Scientist: An isoleucine sits among the acidic residues of one helix in our target, an ABM domain-containing protein from Alphaproteobacteria.

The target sequence is: MPVALLITFETSQADHILTQLRAYKEREFDRNPPRGFLRSSVEESAGKVVFRSEWENDDALEYVRDSAPFEACLDLCDIYADDRKDEKIEI

The starting nanobody is: QLQLVESGGGLVQAGGSLRLSCTASGSPKLMGWFRQGPGKEREFVASIFVKKGRIYYVDSVKGRFTISRDNAKNTLYLQMNSLKSEDTAVYYCAAHSLDGDLTKRHWGKGTRVTVSS

Co-folded model of the target and the binder:
């Protein structure tokens, strides 16, 4: 069952978060896609930053979600966010 | 509701040291310190991520400040050494709570640090 993870940050400091997410996406998804990775995007609008990733199945997503690089990226984003909401969606 | 109580601020001479404390109610996922100097925006100082213990500092305090946490007391510390006049600010404890899929940042009321030359 393919799944998507949407991570939405509410922030007045979007540039810090965009920098981290775009670097992570390039390094960890674009250059050397993990097993089961489908695609991802980073979008910014009106004080929100949305990081979307799509995966072949839940196990593929959760393996990356538990990884140190993924956790470190979100930690750095959280520093500059007022709120964060994580949504996992069957697609 | 997550609540934060800071203490340890005061007046100190340049080159001196202070230790700030912040006690949290509840179980935050992330705790940290921010500061706001006169006429400036609130800026990040240091953070610790409770589960794995990851620590981050802003470059201007590396080697001088140490963040730590006492899990038993649910208390965050900031040991500030080699203080400079530029470190004068109101220091705010921040913590992120996790409720389901929502992470929210909460602020303390702040504690004032004044570094005199």
């Amino acid at each position: 069952m393919p799944v998507a993870l949407l991570i939405t940050f509410e922030t007045s400091q979007a540039d810090h978060i965009l920098t981290q997410l775009r670097a992570y996406k390039e390094r960890e998804f674009d250059r050397n896609p993990p097993r089961g990775f489908l695609r991802s995007s980073v979008e910014e609008s009106a004080g929100k930053v949305v990081f979307r990733s799509e995966w072949e199945n839940d196990d593929a997503l959760e393996y990356v979600r538990d990884s140190a690089p993924f956790e470190a990226c979100l930690d750095l984003c959280d520093i500059y966010a007022d709120d964060r909401k994580d949504e996992k969606i069957e697609i | 509701q997550l609540q934060l109580v800071e203490s340890g601020g005061g007046l100190v001479q340049a080159g001196g040291s202070l230790r700030l404390s912040c006690t949290a109610s509840g179980s935050p996922k992330l705790m940290g310190w921010f500061r706001q100097g006169p006429g400036k925006e609130r800026e990040f100082v240091a953070s610790i991520f409770v589960k794995k213990g990851r620590i981050y500092y802003v470059d201007s305090v590396k080697g001088r400040f140490t963040i730590s946490r006492d899990n038993a007391k649910n208390t965050l510390y900031l040991q500030m050494n080699s203080l400079k006049s530029e470190d004068t600010a109101v220091y705010y404890c921040a913590a992120h709570s996790l409720d389901g899929d929502l992470t929210k940042r909460h602020w303390g009321k702040g504690t004032r640090v004044t570094v005199s030359s």

How do they meet, numbering each chain sequentially?

Colleague: That isoleucine is the target's Ile79, covered by binder residues Phe44, Phe49 and Tyr56. Basic binder side chains pair with the helix's Glu71, Asp75 and Asp78, while binder residues 101, 103 and 105 form backbone hydrogen bonds along the target strand that follows. All structures and outcomes here are computed, and none has been confirmed by experiment.

Scientist: Call the best binder so far the parent. Does asparagine in place of His96, with serine in place of Thr103, compromise binding?

Colleague: No, it's a large predicted improvement, and this mutant becomes the parent. His96 rests against target Asp78 and hydrogen-bonds to its backbone, whereas Asn96 hardly reaches it. Ser103 keeps the backbone bond to target Arg84. Elsewhere, the binder's Phe49 gains contact with Asp78 and its Tyr56 bonds to Asp75. Smaller side chains may let the helix settle better, but neither edit can be credited alone.

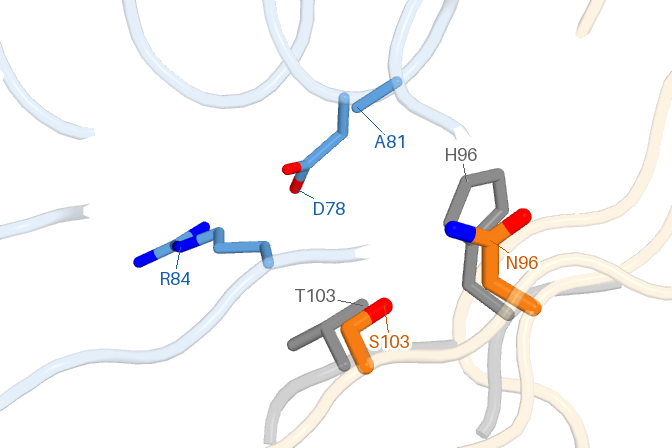
Serine in place of Thr103 and asparagine in place of His96, with old side chains gray, new ones orange, and target Asp78, Ala81 and Arg84 blue. Throughout, dashed lines are the polar contacts of just the one model drawn; the description keeps to bonds found in a majority of the models.

Scientist: We're deciding what to keep, so should histidine in place of Asn96, with glycine in place of Asp101, bind worse than the parent?

Colleague: Yes, it's predicted to be worse. His96 now bonds to the backbone of target Ala81, but Gly101 loses the backbone pairing with target Asp86. Glycine's flexibility may loosen that end of the loop.

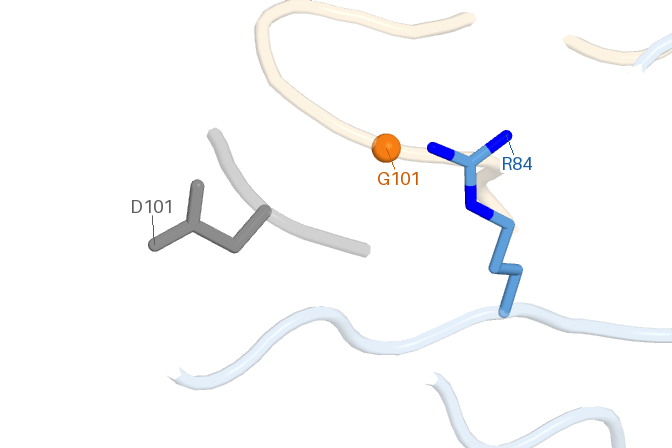
Glycine in place of Asp101 near target Arg84, with the old binder laid onto the new pose.

Scientist: I'm worried that asparagine in place of Arg54, with threonine in place of Leu102, might wreck binding. Should I be?

Colleague: Binding is predicted to worsen, yes. Arg54's salt bridges to target Glu71 and Asp75 give way to a hydrogen bond with Asp75, and the shorter Thr102 only grazes target Lys85, where leucine sits snugly. Either loss could matter.

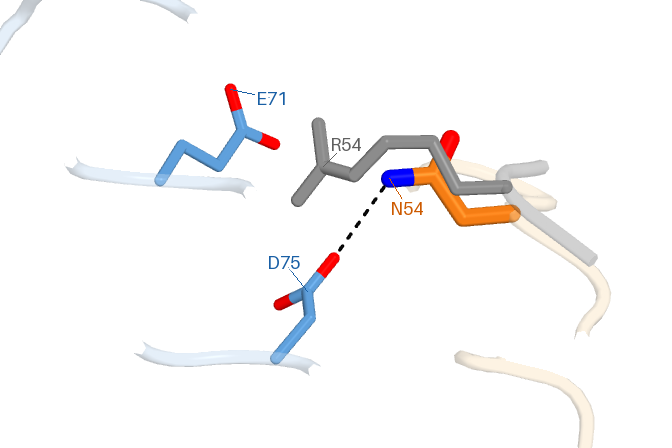
Asparagine in place of Arg54, with target Glu71 and Asp75.

Scientist: What happens to binding with phenylalanine in place of Lys29 and asparagine in place of Asp101?

Colleague: It's expected to go up, and both edits carry forward. Phe29 gives up a salt bridge to target Asp78 but removes a positive charge near target Arg84. Asn101 keeps the backbone pairing with target Asp86 and adds a hydrogen bond to that backbone. Both edits may relieve repulsion between like charges.

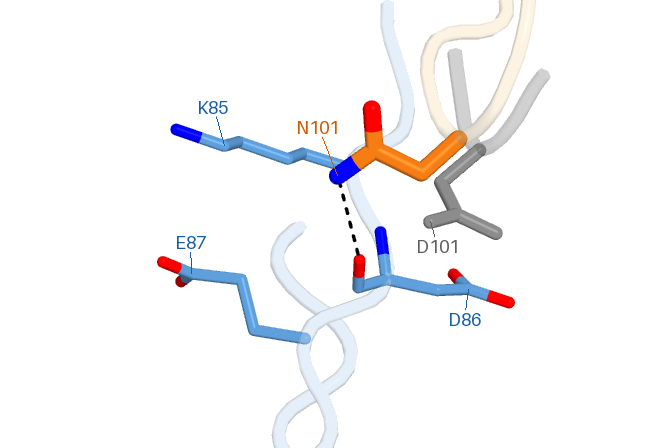
Asparagine in place of Asp101, with target Lys85, Asp86 and Glu87.

Scientist: Where does lysine in place of both Leu102 and Arg105 land relative to the parent?

Colleague: Above it in the predictions, so this is the new parent. Like arginine, Lys105 bonds to the backbone of target Asp78 and Ile79 and pairs with Asp82. A positive group generally suits the free carbonyls at a helix's end. Lys102 lies against target Lys85 as leucine does, despite the like charge. Binder Phe29 now rests on Asp78, but such small contact changes don't clearly explain the gain.

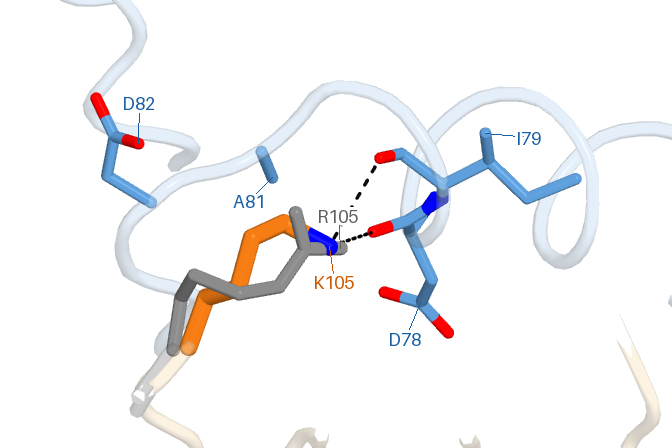
Lysine in place of Arg105, with target Asp78, Ile79, Ala81 and Asp82.

Scientist: Does tyrosine in place of Phe29, with arginine in place of Tyr56, compromise binding?

Colleague: Yes, severely, as modelled. Tyr29 hydrogen-bonds to target Asp78. But where the Tyr56 ring spans target Asp75, Leu76 and Ile79, arginine retains only Leu76, and binder Phe49 slips off Asp78 and Ile79. A charge probably suits this hydrophobic patch poorly, despite the acids around it.

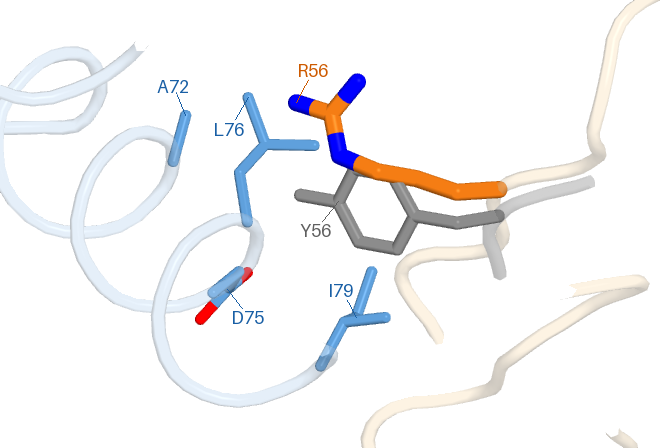
Arginine in place of Tyr56, with target Ala72, Asp75, Leu76 and Ile79.

Scientist: Should the mutant with tryptophan in place of Ser47 and tyrosine in place of Lys102 bind worse than the parent?

Colleague: Yes, far worse by prediction. Trp47 touches target Ile79 as serine does, but binder Phe49 loses Asp78 and Ile79, and Phe29 loses Asp78, suggesting that the bulky ring crowds the helix. Tyr102 also shifts from target Lys85 to Asp83, so the blame may be shared.

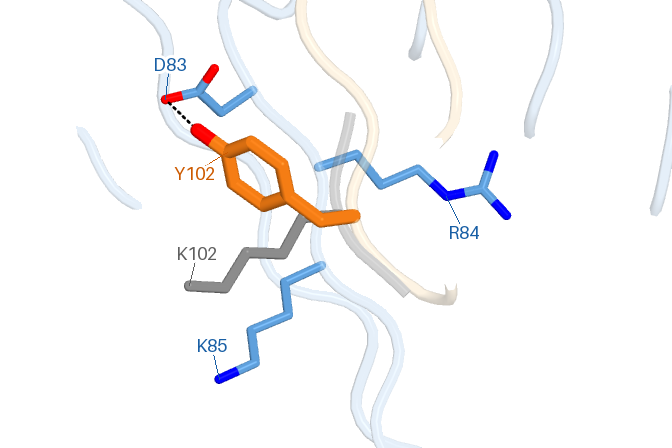
Tyrosine in place of Lys102, with target Asp83, Arg84 and Lys85.

Scientist: Should I worry about asparagine in place of Phe49, with lysine in place of Asn101?

Colleague: No, predicted binding is about the same, and the parent stays. Asn49 lets go of target Asp78 and Ile79 but hydrogen-bonds to Asp75, perhaps compensating. Lys101 loses asparagine's extra bond yet preserves the backbone pairing with target Asp86.

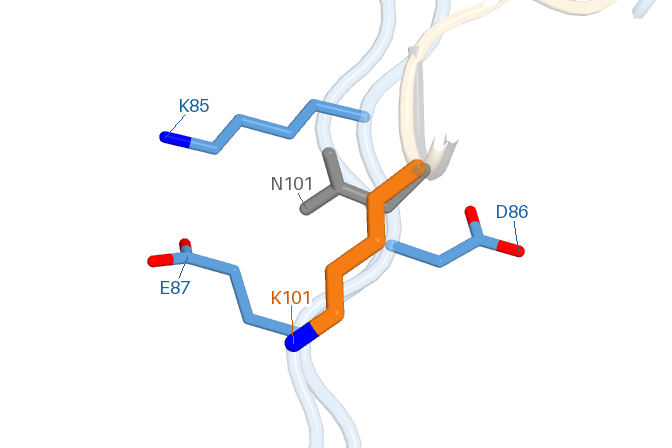
Lysine in place of Asn101, with target Lys85, Asp86 and Glu87.

Scientist: What happens with glycine in place of Asn101 and arginine in place of Lys105?

Colleague: Predicted binding drops sharply. Gly101 leaves target Asp86, and Arg105 keeps only its bond to the backbone of target Ile79, losing Asp78 and Asp82. The strand pairing appears to fray at both ends.

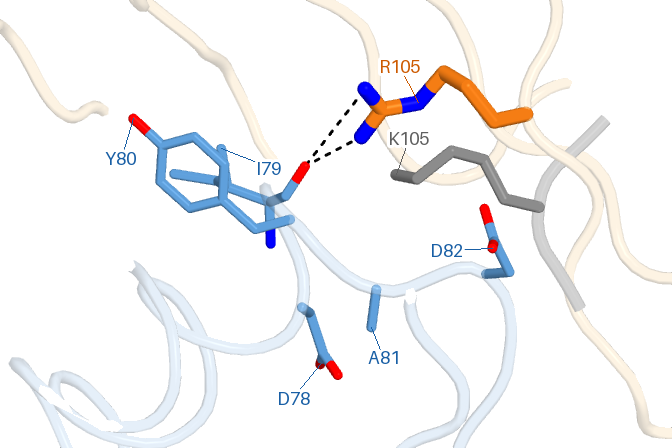
Arginine in place of Lys105, with target Asp78 through Asp82.

Scientist: Where does serine in place of Arg54, with valine in place of Tyr56, land?

Colleague: On par in the predictions, so we keep the parent. Ser54 loses the salt bridges to target Glu71 and Asp75, while Val56 retains only the contact with target Ile79. Those bridges seem dispensable here, and a small hydrophobic residue at 56 may suffice.

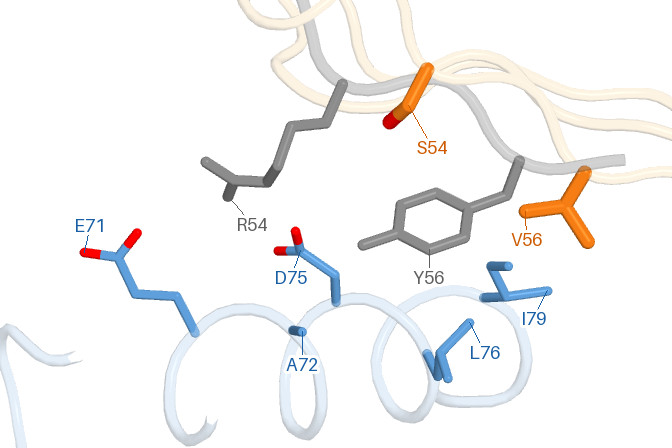
Valine in place of Tyr56 and serine in place of Arg54, with target Glu71, Asp75, Leu76 and Ile79.

Scientist: Does arginine in place of Lys52, with tryptophan in place of Asn101, compromise binding?

Colleague: Yes, the computed loss is large. Arg52 moves the salt bridge from target Glu71 to Asp75. Trp101 leans on target Lys85 and abandons the backbone pairing with Asp86. That broken pairing is a plausible cause, since the glycine mutants share it.

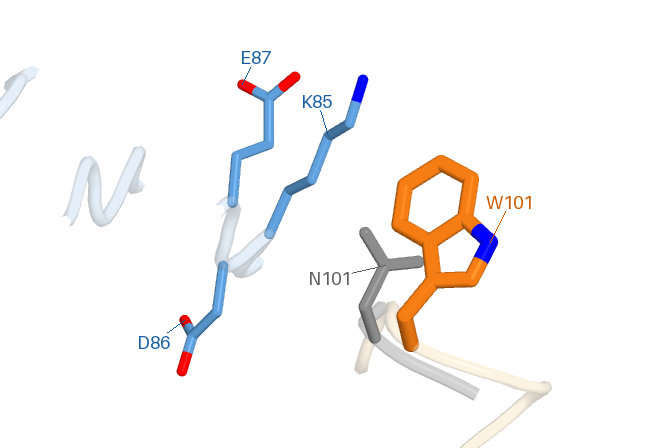
Tryptophan in place of Asn101, with target Lys85, Asp86 and Glu87.

Scientist: In choosing what to keep, should I expect worse binding from glycine in place of Ser47 and alanine in place of Ser103?

Colleague: No, it's predicted to roughly match the parent, which stays. Gly47 gives up touching target Ile79. Ala103 keeps the backbone bond to target Arg84 and nestles against it, so serine's hydroxyl looks unnecessary there.

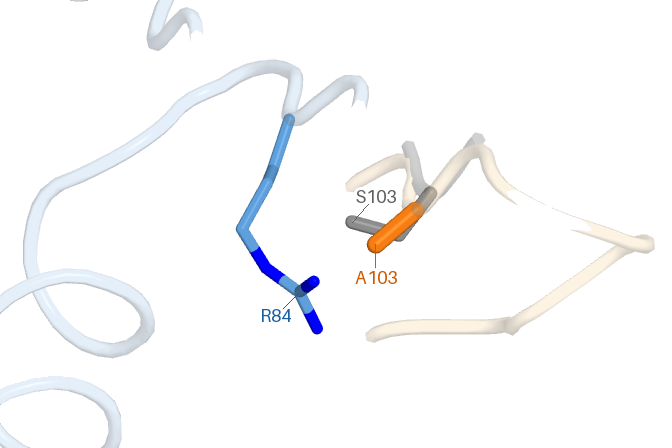
Alanine in place of Ser103, with target Arg84.

Scientist: I'm worried about asparagine in place of Lys52, with lysine in place of Tyr56. Should I be?

Colleague: Yes, binding is predicted to weaken. Asn52 loses the salt bridge to target Glu71. Lys56 still reaches target Leu76 and Ile79 but no longer Asp75, and it again brings charge to the hydrophobic patch. Either edit could be responsible.

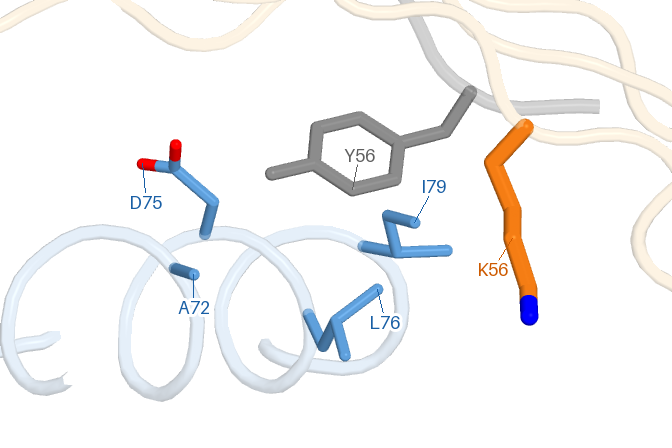
Lysine in place of Tyr56, with target Ala72, Asp75, Leu76 and Ile79.

Scientist: What happens with glutamate in place of Lys51 and glycine in place of Asn101?

Colleague: Modelled binding goes down. Neither residue at 51 has a lasting target contact, while Gly101 forfeits the hydrogen bonds to target Asp86. That points to glycine, though added negative charge could also be unwelcome near this acidic site.

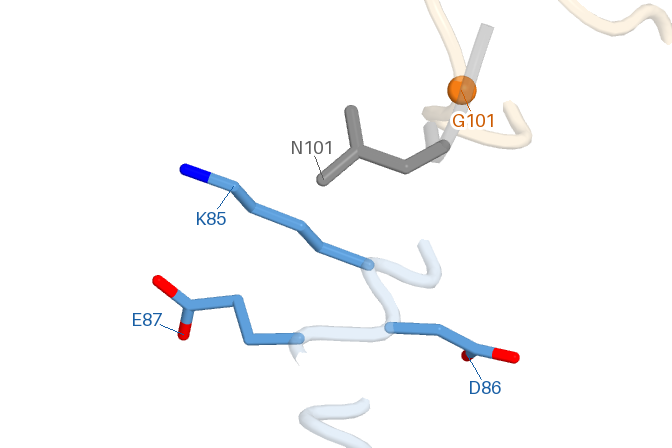
Glycine in place of Asn101, with target Lys85, Asp86 and Glu87.

Scientist: Where does tyrosine in place of Lys104, with arginine in place of Lys105, land?

Colleague: Below the parent, by prediction. Tyr104 settles against target Asp83, which lysine only brushes, and Arg105 reproduces lysine's contacts. Binder Phe29 and Ser47 lose touch with the target helix, but contacts at the edited positions don't explain the decline.

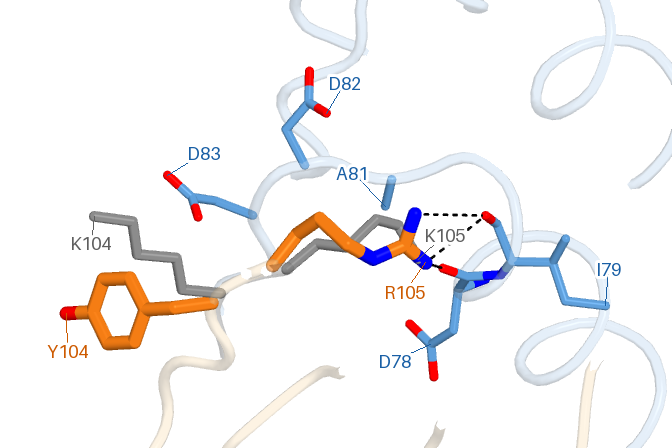
Arginine in place of Lys105 and tyrosine in place of Lys104, with target Asp78, Ile79, Asp82 and Asp83.

Scientist: Does threonine in place of Ser103, with arginine in place of Lys105, compromise binding?

Colleague: Yes, it's expected to. Thr103 adds contact with target Arg84, and Arg105 keeps lysine's partners. However, binder Ser47 loses target Ile79, Phe49 loses Asp78, and Tyr56 loses its hydrogen bond to Asp75. Extra bulk along the strand may disturb the fit on the helix.

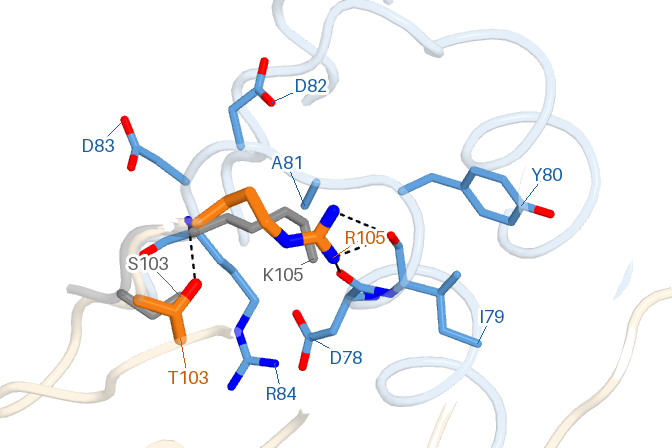
Arginine in place of Lys105 and threonine in place of Ser103, with target Asp78 through Arg84.

Scientist: Should arginine in place of both Phe29 and Tyr56 bind worse than the parent?

Colleague: Yes, it's predicted to be far worse. Arg29 forms salt bridges with target Asp75 and Asp78 but sits near the positive Arg84. Arg56 again holds only target Leu76, giving up Asp75 and Ile79. The new bridges apparently cannot offset those costs.

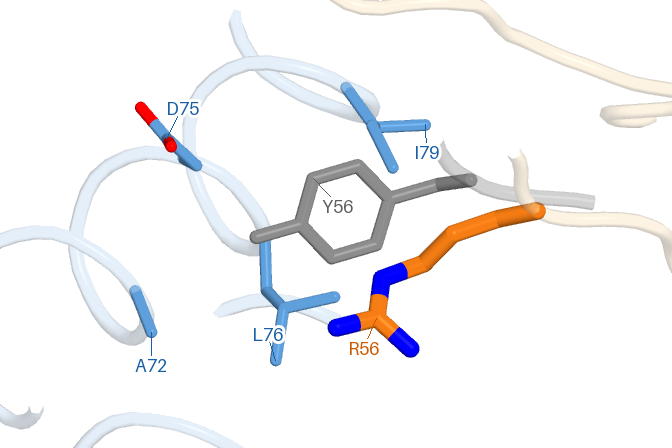
Arginine in place of Tyr56, beside target Ala72, Asp75, Leu76 and Ile79.

Scientist: Which design comes out best?

Colleague: The current parent, carrying Phe29, Asn96, Asn101, Lys102, Ser103 and Lys105. It's predicted to bind far better than the start, with a confidently modelled interface.

Its sequence is: QLQLVESGGGLVQAGGSLRLSCTASGSPFLMGWFRQGPGKEREFVASIFVKKGRIYYVDSVKGRFTISRDNAKNTLYLQMNSLKSEDTAVYYCAANSLDGNKSKKHWGKGTRVTVSS

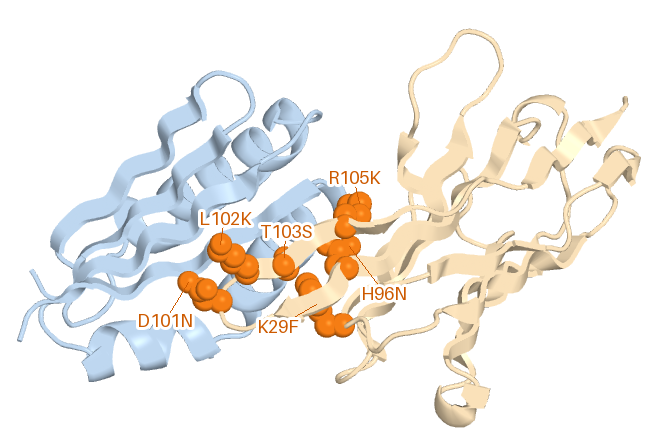
The whole final complex, with the target pale blue, the binder pale orange and side chains that differ from the start as orange spheres.

Scientist: So what does this target want from a binder?

Colleague: The edits come in pairs, so preferences at single positions are inferences. The predictions favor backbone pairing from binder positions 101, 103 and 105 to target Asp86, Arg84 and Asp82. That goes with asparagine at 101, where lysine is tolerated, a small serine or alanine at 103, and lysine over arginine at 105 to cap the helix.

On the helix, they favor uncharged cover for target Asp78 and Ile79, supplied by binder Phe29, Leu30, Phe34, Phe44, Phe49 and Tyr56, with a modest asparagine at 96. Valine at 56 and asparagine at 49 are tolerated alongside their partner edits. Binder Lys52 and Arg54 complement target Glu71 and Asp75, though extra salt bridges guarantee nothing. The predictions disfavor positive charge at 56, a bulky ring at 47, and glycine or tryptophan at 101.